# Mutating a nanobody against an archaeal SRP19

The target is the signal recognition particle 19 kDa protein (SRP19), or possibly one domain of it, from a Candidatus Bathyarchaeota archaeon.

Target sequence: MGLKRPNRQIIWPSNIDSTKTRLQGRKIPLPRAIRQPSLKEVVEAARALELDPQPTEKAAKPGTTWDKTGYIEIKKTGSKIQTLKGIAGEVAKIRQRQIPPPPIQAKKR

The binder is a 113-residue nanobody (VHH), numbered sequentially rather than by an antibody scheme.

Starting sequence: EVQLVESGGGVVQPGGSLRLSCVASRIIDDDSTFAWYRQTPGNQRDWLATIINPTAINYADSVKGRFTVSRDNAKNTVYLQMNSLRPEDTALYYCRDHHYDYWGQGTLVTVSS

The predicted pose of the binder on its target:
Amino acid sequence: MGLKRPNRQIIWPSNIDSTKTRLQGRKIPLPRAIRQPSLKEVVEAARALELDPQPTEKAAKPGTTWDKTGYIEIKKTGSKIQTLKGIAGEVAKIRQRQIPPPPIQAKKR
Amino acid sequence: EVQLVESGGGVVQPGGSLRLSCVASRIIDDDSTFAWYRQTPGNQRDWLATIINPTAINYADSVKGRFTVSRDNAKNTVYLQMNSLRPEDTALYYCRDHHYDYWGQGTLVTVSS
């Protein structure tokens, strides 16, 4: 039986990586995936989503022992695929440093 | 110009239910992430739940099973359904637009006899 707790799940950067095939670990469609996401970006995205990430650096996914990307353990929030889509979307936002629409006079309230 | 307006707070007895609403002044879609927080007197603001997308919702352990987040994109509204309320749920409740880092003004929930 795996070491995972019932309320936690393991996420690898390859799970959202557009340069990986599904056999190599990608679990979301290519249009939603991120090109070569780093572990740091995945951690930052998961933390922003309050998923309580616990990273393990330099670990390799079974079957790709040369690719020591690390992984994170996060809270379960529903379907793994939908959670991965959320993480990928957040990584995309981290990479896109656009000026948000200004909140006209918002701080004066 | 982006605003969030919480509503639905009030006084309710222990064991009761209340539904909070958070109306955004922008169009929201399935990729819009919102969160609910509360602040009790004398304490820091506590995270309660984040709706990442319609089917990925992350709850704090203290409210899991009692609170449910949902949304209606056509109405630009996010909801917090609170059931089995307890006196310790008394707080000022806020929603937050995660993408633009905007907060609402809060709505007060009081759970007492």
């Amino acid at each position: 039986m795996g070491l995972k707790r019932p309320n936690r799940q393991i996420i690898w950067p390859s799970n959202i990586d557009s340069t990986k095939t599904r056999l190599q670990g990608r679990k979301i469609p290519l249009p939603r995936a991120i090109r070569q996401p780093s572990l740091k970006e995945v951690v930052e995205a998961a933390r922003a989503l309050e998923l309580d990430p616990q990273p393990t650096e330099k670990a390799a996914k079974p079957g790709t022992t040369w690719d020591k990307t690390g992984y994170i353990e996060i809270k379960k929030t529903g379907s793994k695929i939908q959670t991965l889509k959320g993480i990928a979307g957040e990584v995309a936002k981290i990479r896109q440093r656009q000026i948000p629409p200004p909140p006209i006079q918002a701080k004066k309230r | 110009e982006v605003q969030l307006v919480e509503s639905g707070g009030g006084v309710v007895q222990p064991g009761g239910s209340l539904r909070l609403s958070c109306v955004a002044s922008r169009i929201i879609d399935d990729d819009s992430t919102f969160a609910w927080y509360r602040q009790t007197p004398g304490n820091q603001r506590d995270w309660l739940a984040t709706i990442i997308n319609p089917t990925a919702i992350n709850y704090a352990d203290s409210v899991k099973g009692r609170f449910t987040v949902s949304r209606d994109n056509a109405k630009n509204t996010v909801y917090l359904q609170m059931n089995s309320l307890r006196p310790e749920d008394t707080a000022l409740y806020y929603c937050r637009d995660h993408h633009y880092d905007y907060w609402g003004q809060g709505t007060l929930v009081t759970v007492s006899s």

The target's site includes helical residues (R32, A48, L49 and the stretch from Q82 to K93), the strand residue K75, and loop residues such as E50, L51 and T77.

Every structure and effect on binding here is a computed estimate, not a measurement. Each round mutates the template, meaning the best design so far. The first template is the starting nanobody, which cannot be placed on the target with confidence.

## Round 1: I52L

Binder I52, in CDR2, has no reliable contacts to go by. What does swapping it for its isomer leucine do?

Result: I52L is predicted to diminish binding and is dropped. Neither version docks convincingly, so the comparison is uncertain and has no structural explanation.

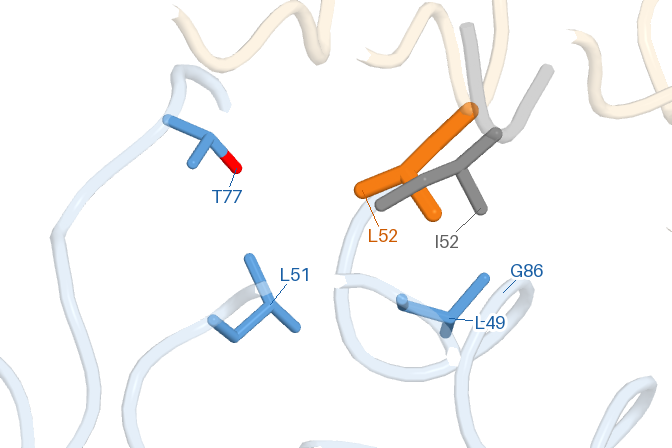
I52L near target L49, L51, T77 and G86, with the old side chain gray, the new one orange and target residues blue. Each close-up shows one of several predicted models, with close polar atoms joined by dashes; a bond that most other predictions lack is treated as absent in the text.

## Round 2: D31S/A56H

Binder D31 in CDR1 and A56 in CDR2 also lack known partners. What follows from removing a charge at one and adding a ring at the other?

Result: The pair is predicted to diminish binding, and the template stays. Placement remains unreliable, leaving the cause unknown.

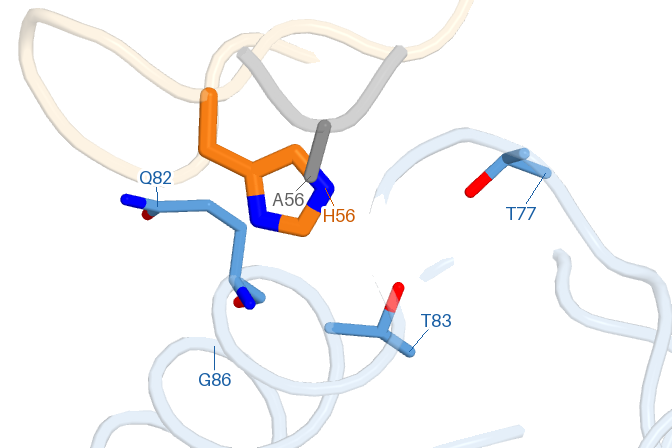
A56H with target T77, Q82, T83 and G86.

## Round 3: N58V/H99N

Binder N58 in CDR2 and H99 in CDR3 are polar, with no established contacts. How do valine and asparagine compare?

Result: N58V/H99N is predicted to boost binding greatly and becomes the template. The nanobody now docks confidently, with V58 resting against target L51 and K75, and N99 grazing target K93. Valine plausibly suits the leucine and the nonpolar stem of the lysine, although this round cannot separate the two mutations.

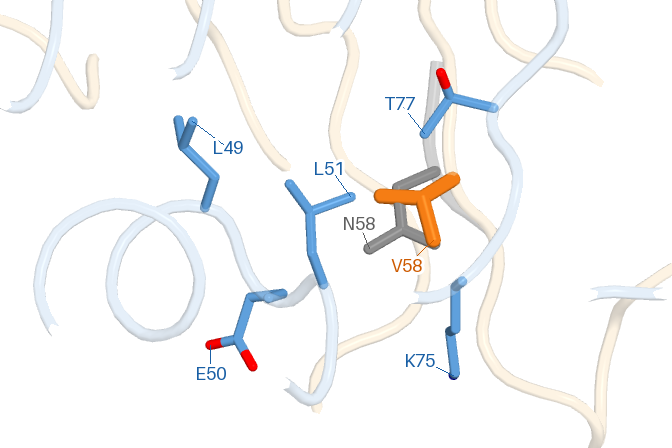
N58V with target L49, E50, L51, K75 and T77.

## Round 4: I52L/Y59S

Binder I52 now lies against target L49 and L51, while Y59, also in CDR2, brushes target K75. What do leucine and a small serine do here?

Result: Predicted binding is diminished, so neither is kept. L52 retains target L49 but trades L51 for T83, S59 still brushes K75, and binder N53 gains contact and a hydrogen bond with target Q82. Losing L51 may outweigh that gain, but removing the tyrosine ring could also matter.

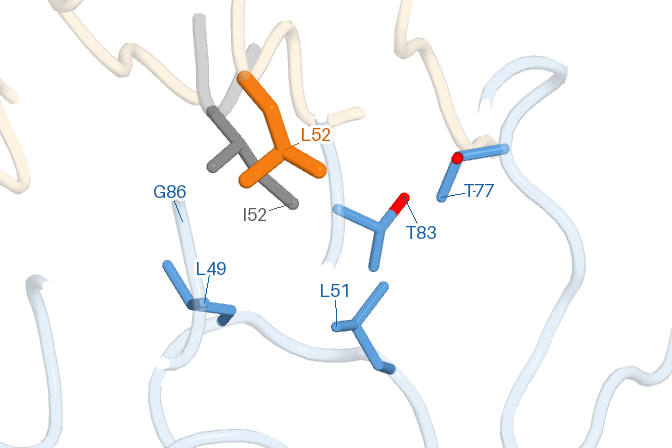
I52L with target L49, L51, T77, T83 and G86.

## Round 5: I52T

Threonine branches like isoleucine but is smaller and carries a hydroxyl. How does it fare in place of binder I52, against target L49 and L51?

Result: I52T is predicted to diminish binding sharply and is discarded. No dependable docking remains. The two leucines probably need a nonpolar partner and offer a hydroxyl little in return.

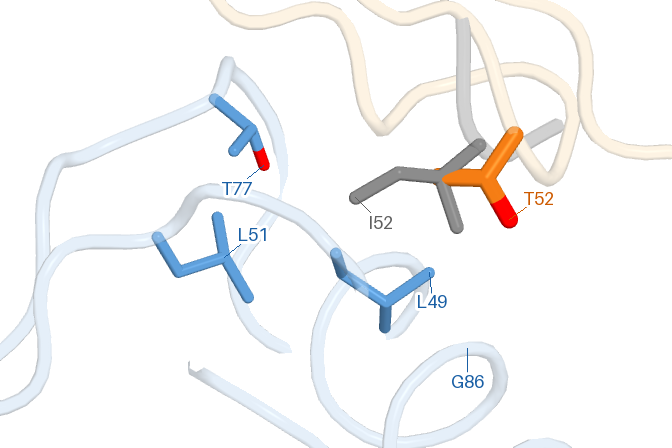
I52T laid onto the template's pose, with target L49, L51, T77 and G86.

## Round 6: V58I

Binder V58 touches target L51 and K75. What is the effect of lengthening it by one carbon?

Result: The mutation is predicted to diminish binding greatly, so valine stays. I58 still meets target L51 but contacts T77 instead of K75. The chemistry is nearly unchanged, which suggests a tight limit on size.

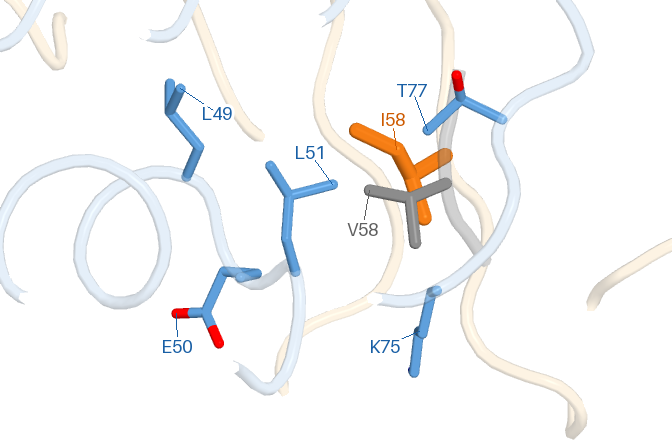
V58I with target L49, E50, L51, K75 and T77.

## Round 7: I57F

Binder I57, in CDR2, forms a backbone-to-backbone hydrogen bond with target T77. What happens with an aromatic side chain here?

Result: I57F is predicted to diminish binding and is set aside. The hydrogen bond disappears, and F57 only skims target K76 and T77. A side chain can influence a backbone contact, and this ring may pull the chains out of alignment.

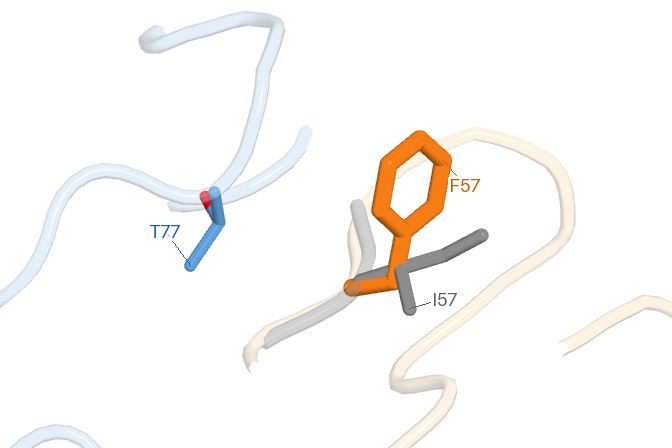
I57F with target T77.

## Round 8: N53G/N99F

Binder N53, in CDR2, hydrogen-bonds to the backbone of target Q82, and N99 grazes target K93. How does the design respond to glycine and phenylalanine?

Result: Together they are predicted to boost binding, giving a new template. G53 and F99 make only faint contact with target Q82 and K93, respectively. However, binder T55 now hydrogen-bonds to Q82 through both backbone and side chain, and binder I52 exchanges target L49 for T83. Glycine may let CDR2 settle against the helix, though neither mutation is tested alone here.

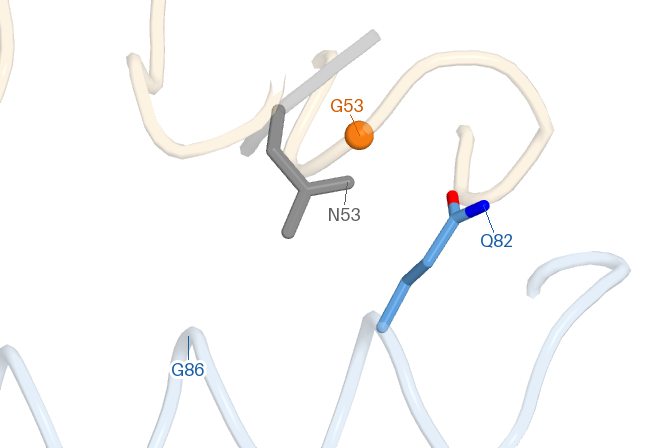
N53G with target Q82 and G86.

## Round 9: T50D/Y59F

Binder T50, in CDR2, lightly touches target L49 and E50, and Y59 brushes target K75. What comes of adding a carboxylate to the first and taking the hydroxyl from the second?

Result: The pair is predicted to diminish binding severely, and the template is unchanged. The complex can no longer be modelled confidently. Repulsion between binder D50 and target E50 is a reasonable suspect, but Y59F may contribute.

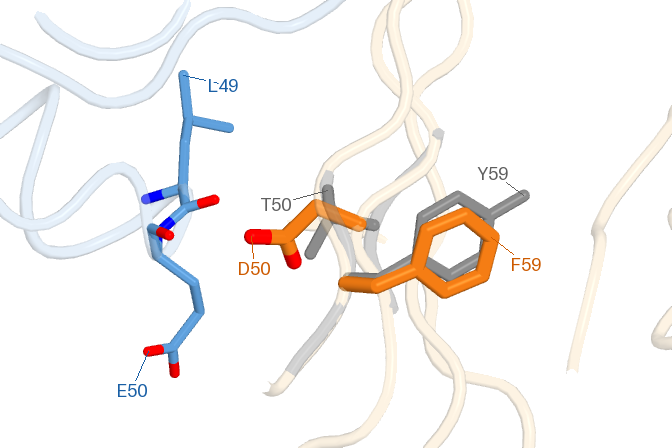
T50D/Y59F laid onto the template's pose, with target L49 and E50.

## Round 10: A56Y/F99Y

Binder A56 nestles against target Q82 and hydrogen-bonds to it through its backbone, while F99 grazes target K93. What does tyrosine do at both positions?

Result: Predicted binding is greatly diminished, and both are dropped. The nanobody loses its defined placement. Crowding at position 56 seems likelier than trouble from a hydroxyl at 99, though the two are not separated.

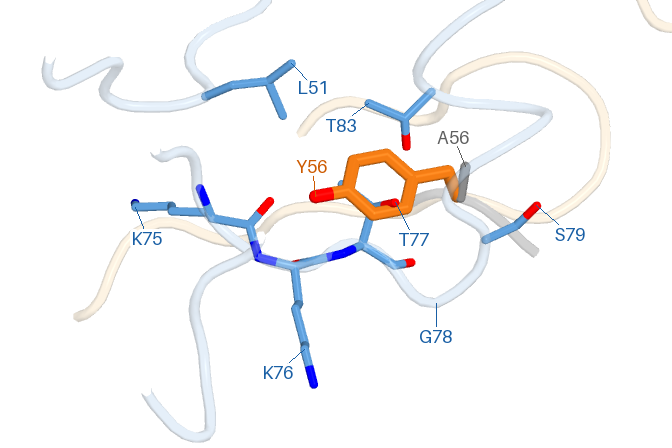
A56Y laid onto the template's pose, with target L51, K75 to S79 and T83.

## Round 11: G53L/V58T

Binder G53 just reaches target Q82, and V58 lies against target L51 and K75. How do a bulky leucine and a polar, valine-sized threonine perform?

Result: G53L/V58T is predicted to diminish binding sharply and is not kept. Docking becomes unreliable. Leucine could restrict the loop, threonine could spoil a nonpolar contact, or both.

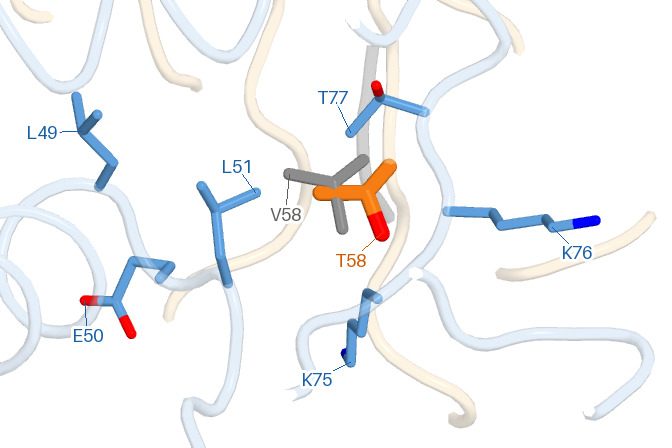
V58T with target L49, E50, L51, K75, K76 and T77.

## Round 12: I57T

Binder I57 pairs its backbone with that of target T77. What does a smaller, polar side chain change?

Result: I57T is predicted to boost binding and joins the template. The bond to T77 persists, binder Y59 gains a backbone hydrogen bond to target K75, and binder P54 meets target Q82, while binder I52 leaves target T83. Unlike phenylalanine, threonine keeps the branching that favors an extended backbone, and its smaller size may allow closer pairing.

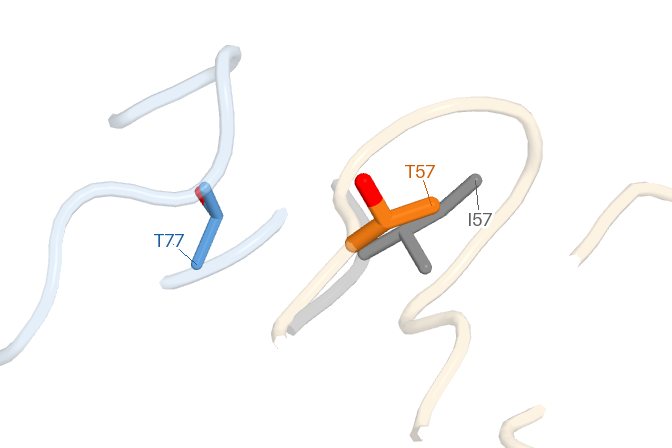
I57T with target T77.

## Round 13: I52Y/Y59F

Binder I52 contacts target L51, and the backbone of Y59 bonds to target K75. What results from tyrosine at 52 and phenylalanine at 59?

Result: The combination is predicted to diminish binding greatly, so the template stands. Y52 touches target L49, L51 and T77 and hydrogen-bonds to the L49 backbone, and binder A56 reaches T77. Yet F59 loses the K75 bond, and binder V58 loses L51. The large ring at 52 may displace its neighbors, though Y59F could share responsibility.

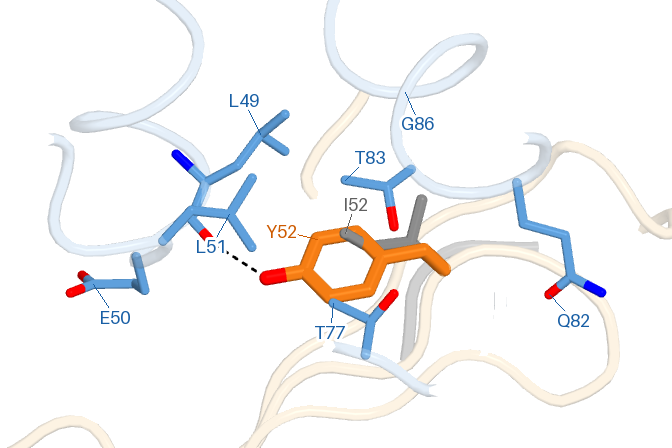
I52Y with target L49, E50, L51, T77, Q82, T83 and G86.

## Round 14: G53N

Binder G53 has only marginal contact with target Q82. What does restoring the original asparagine do?

Result: This reversal is predicted to diminish binding severely, and glycine stays. No convincing complex emerges. The present fit probably depends on glycine's tiny size or backbone freedom, which supports N53G as the useful mutation in round 8.

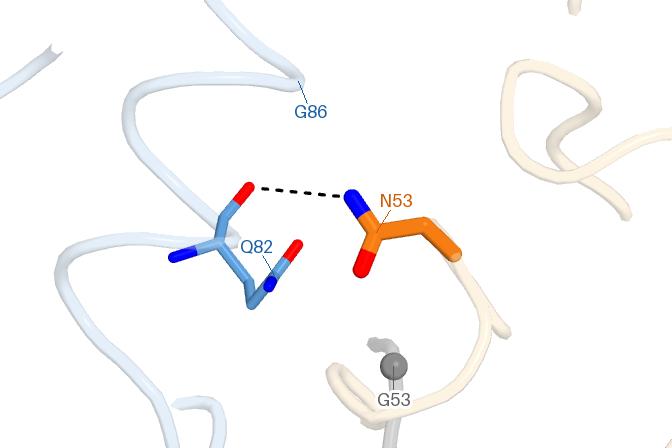
G53N with target Q82 and G86.

## Round 15: D31Y/A56L

Binder D31 forms a salt bridge with target R32, and A56 sits against target Q82 with a backbone hydrogen bond. How do two larger, uncharged residues fare?

Result: They are predicted to diminish binding greatly and are discarded. Placement again becomes uncertain. Leucine may crowd position 56, as suspected for tyrosine, but the change at 31 is an alternative explanation.

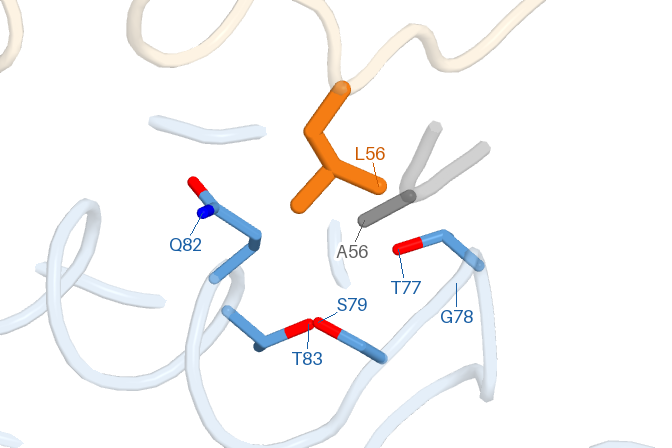
A56L with target T77, G78, S79, Q82 and T83.

## Round 16: F99N

In the current template, the backbone of binder F99 hydrogen-bonds to target K93. What happens on returning to asparagine?

Result: F99N is predicted to boost binding and is carried forward. N99 merely grazes K93, while binder D31 gains closer contact with target R32. These contacts do not clearly explain the gain. A polar residue may simply suit this lightly engaged position better than a hydrophobic ring.

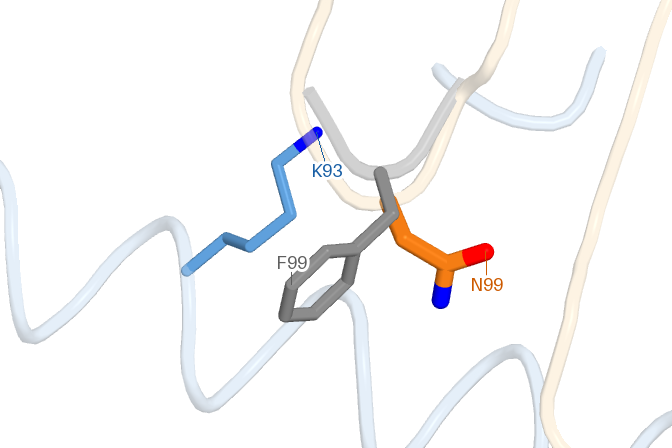
F99N with target K93.

## Round 17: A56S/Y59F

The backbones of binder A56 and Y59 bond to target Q82 and K75, respectively, and A56 also rests against Q82. What is the effect of adding a hydroxyl at 56 and removing one at 59?

Result: The pair is predicted to diminish binding and is dropped. S56 keeps alanine's contacts, reaches target T77, and adds hydrogen bonds to Q82 and the S79 backbone. F59, however, loses the K75 bond, as in round 13. That loss may outweigh the gains, or the serine hydroxyl may be costly to bury.

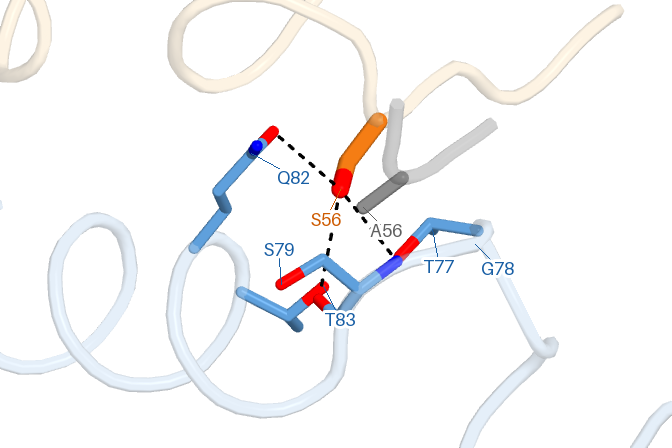
A56S with target T77, G78, S79, Q82 and T83.

## Round 18: D31A

Binder D31 lies against target R32 and forms a salt bridge with it. What does trimming it to alanine do?

Result: D31A is predicted to leave binding about the same, and the template is retained. A31 only brushes R32, while binder I52 regains target T83. The salt bridge apparently adds little, or the regained contact offsets it. This also points toward A56L in round 15, although tyrosine at 31 could bring its own problems.

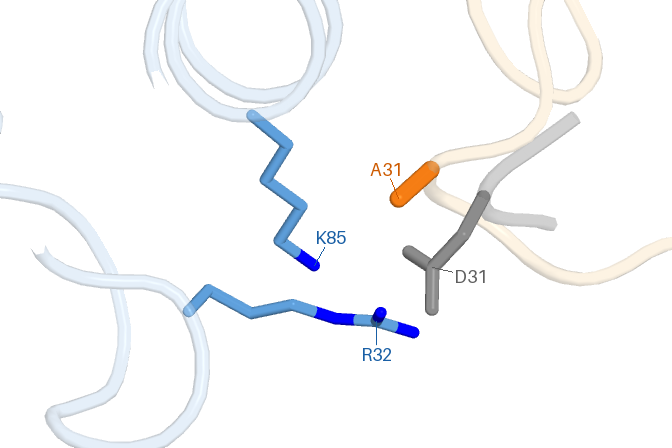
D31A with target R32 and K85.

## The best design

The round 16 template is the best overall, carrying N53G/I57T/N58V/H99N. It docks confidently and is predicted to bind far better than the start.

Final sequence: EVQLVESGGGVVQPGGSLRLSCVASRIIDDDSTFAWYRQTPGNQRDWLATIIGPTATVYADSVKGRFTVSRDNAKNTVYLQMNSLRPEDTALYYCRDHNYDYWGQGTLVTVSS

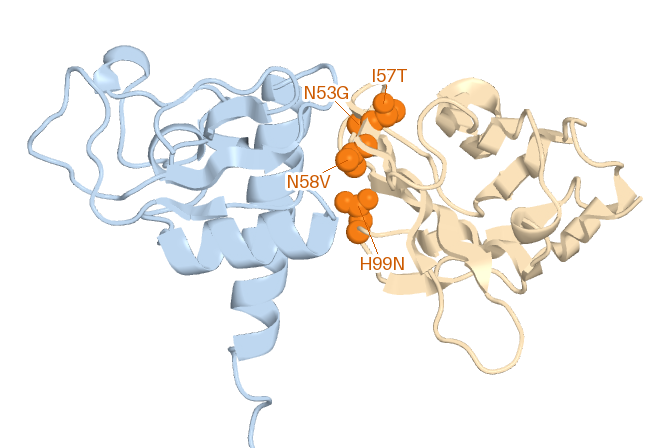
The final complex, with the target pale blue, the binder pale orange and side chains that differ from the start as orange spheres.

## What this target wants

The predictions favor a compact CDR2. Binder I52 and V58 supply closely sized nonpolar side chains against target L51. Binder T57 and Y59 make backbone bonds to target T77 and K75, with small, branched threonine preferred at 57. Glycine at 53 appears to help binder P54, T55 and A56 gather around target Q82.

Other modelled contacts were never varied, so their importance is untested. Binder W47 meets target E50, H98 lies against target A48, L49 and E90 and bonds to E90 and K93, and D101 forms a salt bridge with K93. Binder R96 sits near K93 despite their like charges. Among the varied positions outside CDR2, asparagine is favored over phenylalanine at 99, and the charge at 31 looks optional.

The predictions disfavor leucine or threonine at 52, asparagine at 53, phenylalanine at 57 and isoleucine at 58. Less certainly, since they appear only in paired mutations, they argue against an acid at 50, tyrosine at 52, bulk at 56, threonine at 58 and replacing Y59. Above all, they favor preserving CDR2's backbone fit and its contact with target L51 over adding hydrogen bonds that come at the expense of either.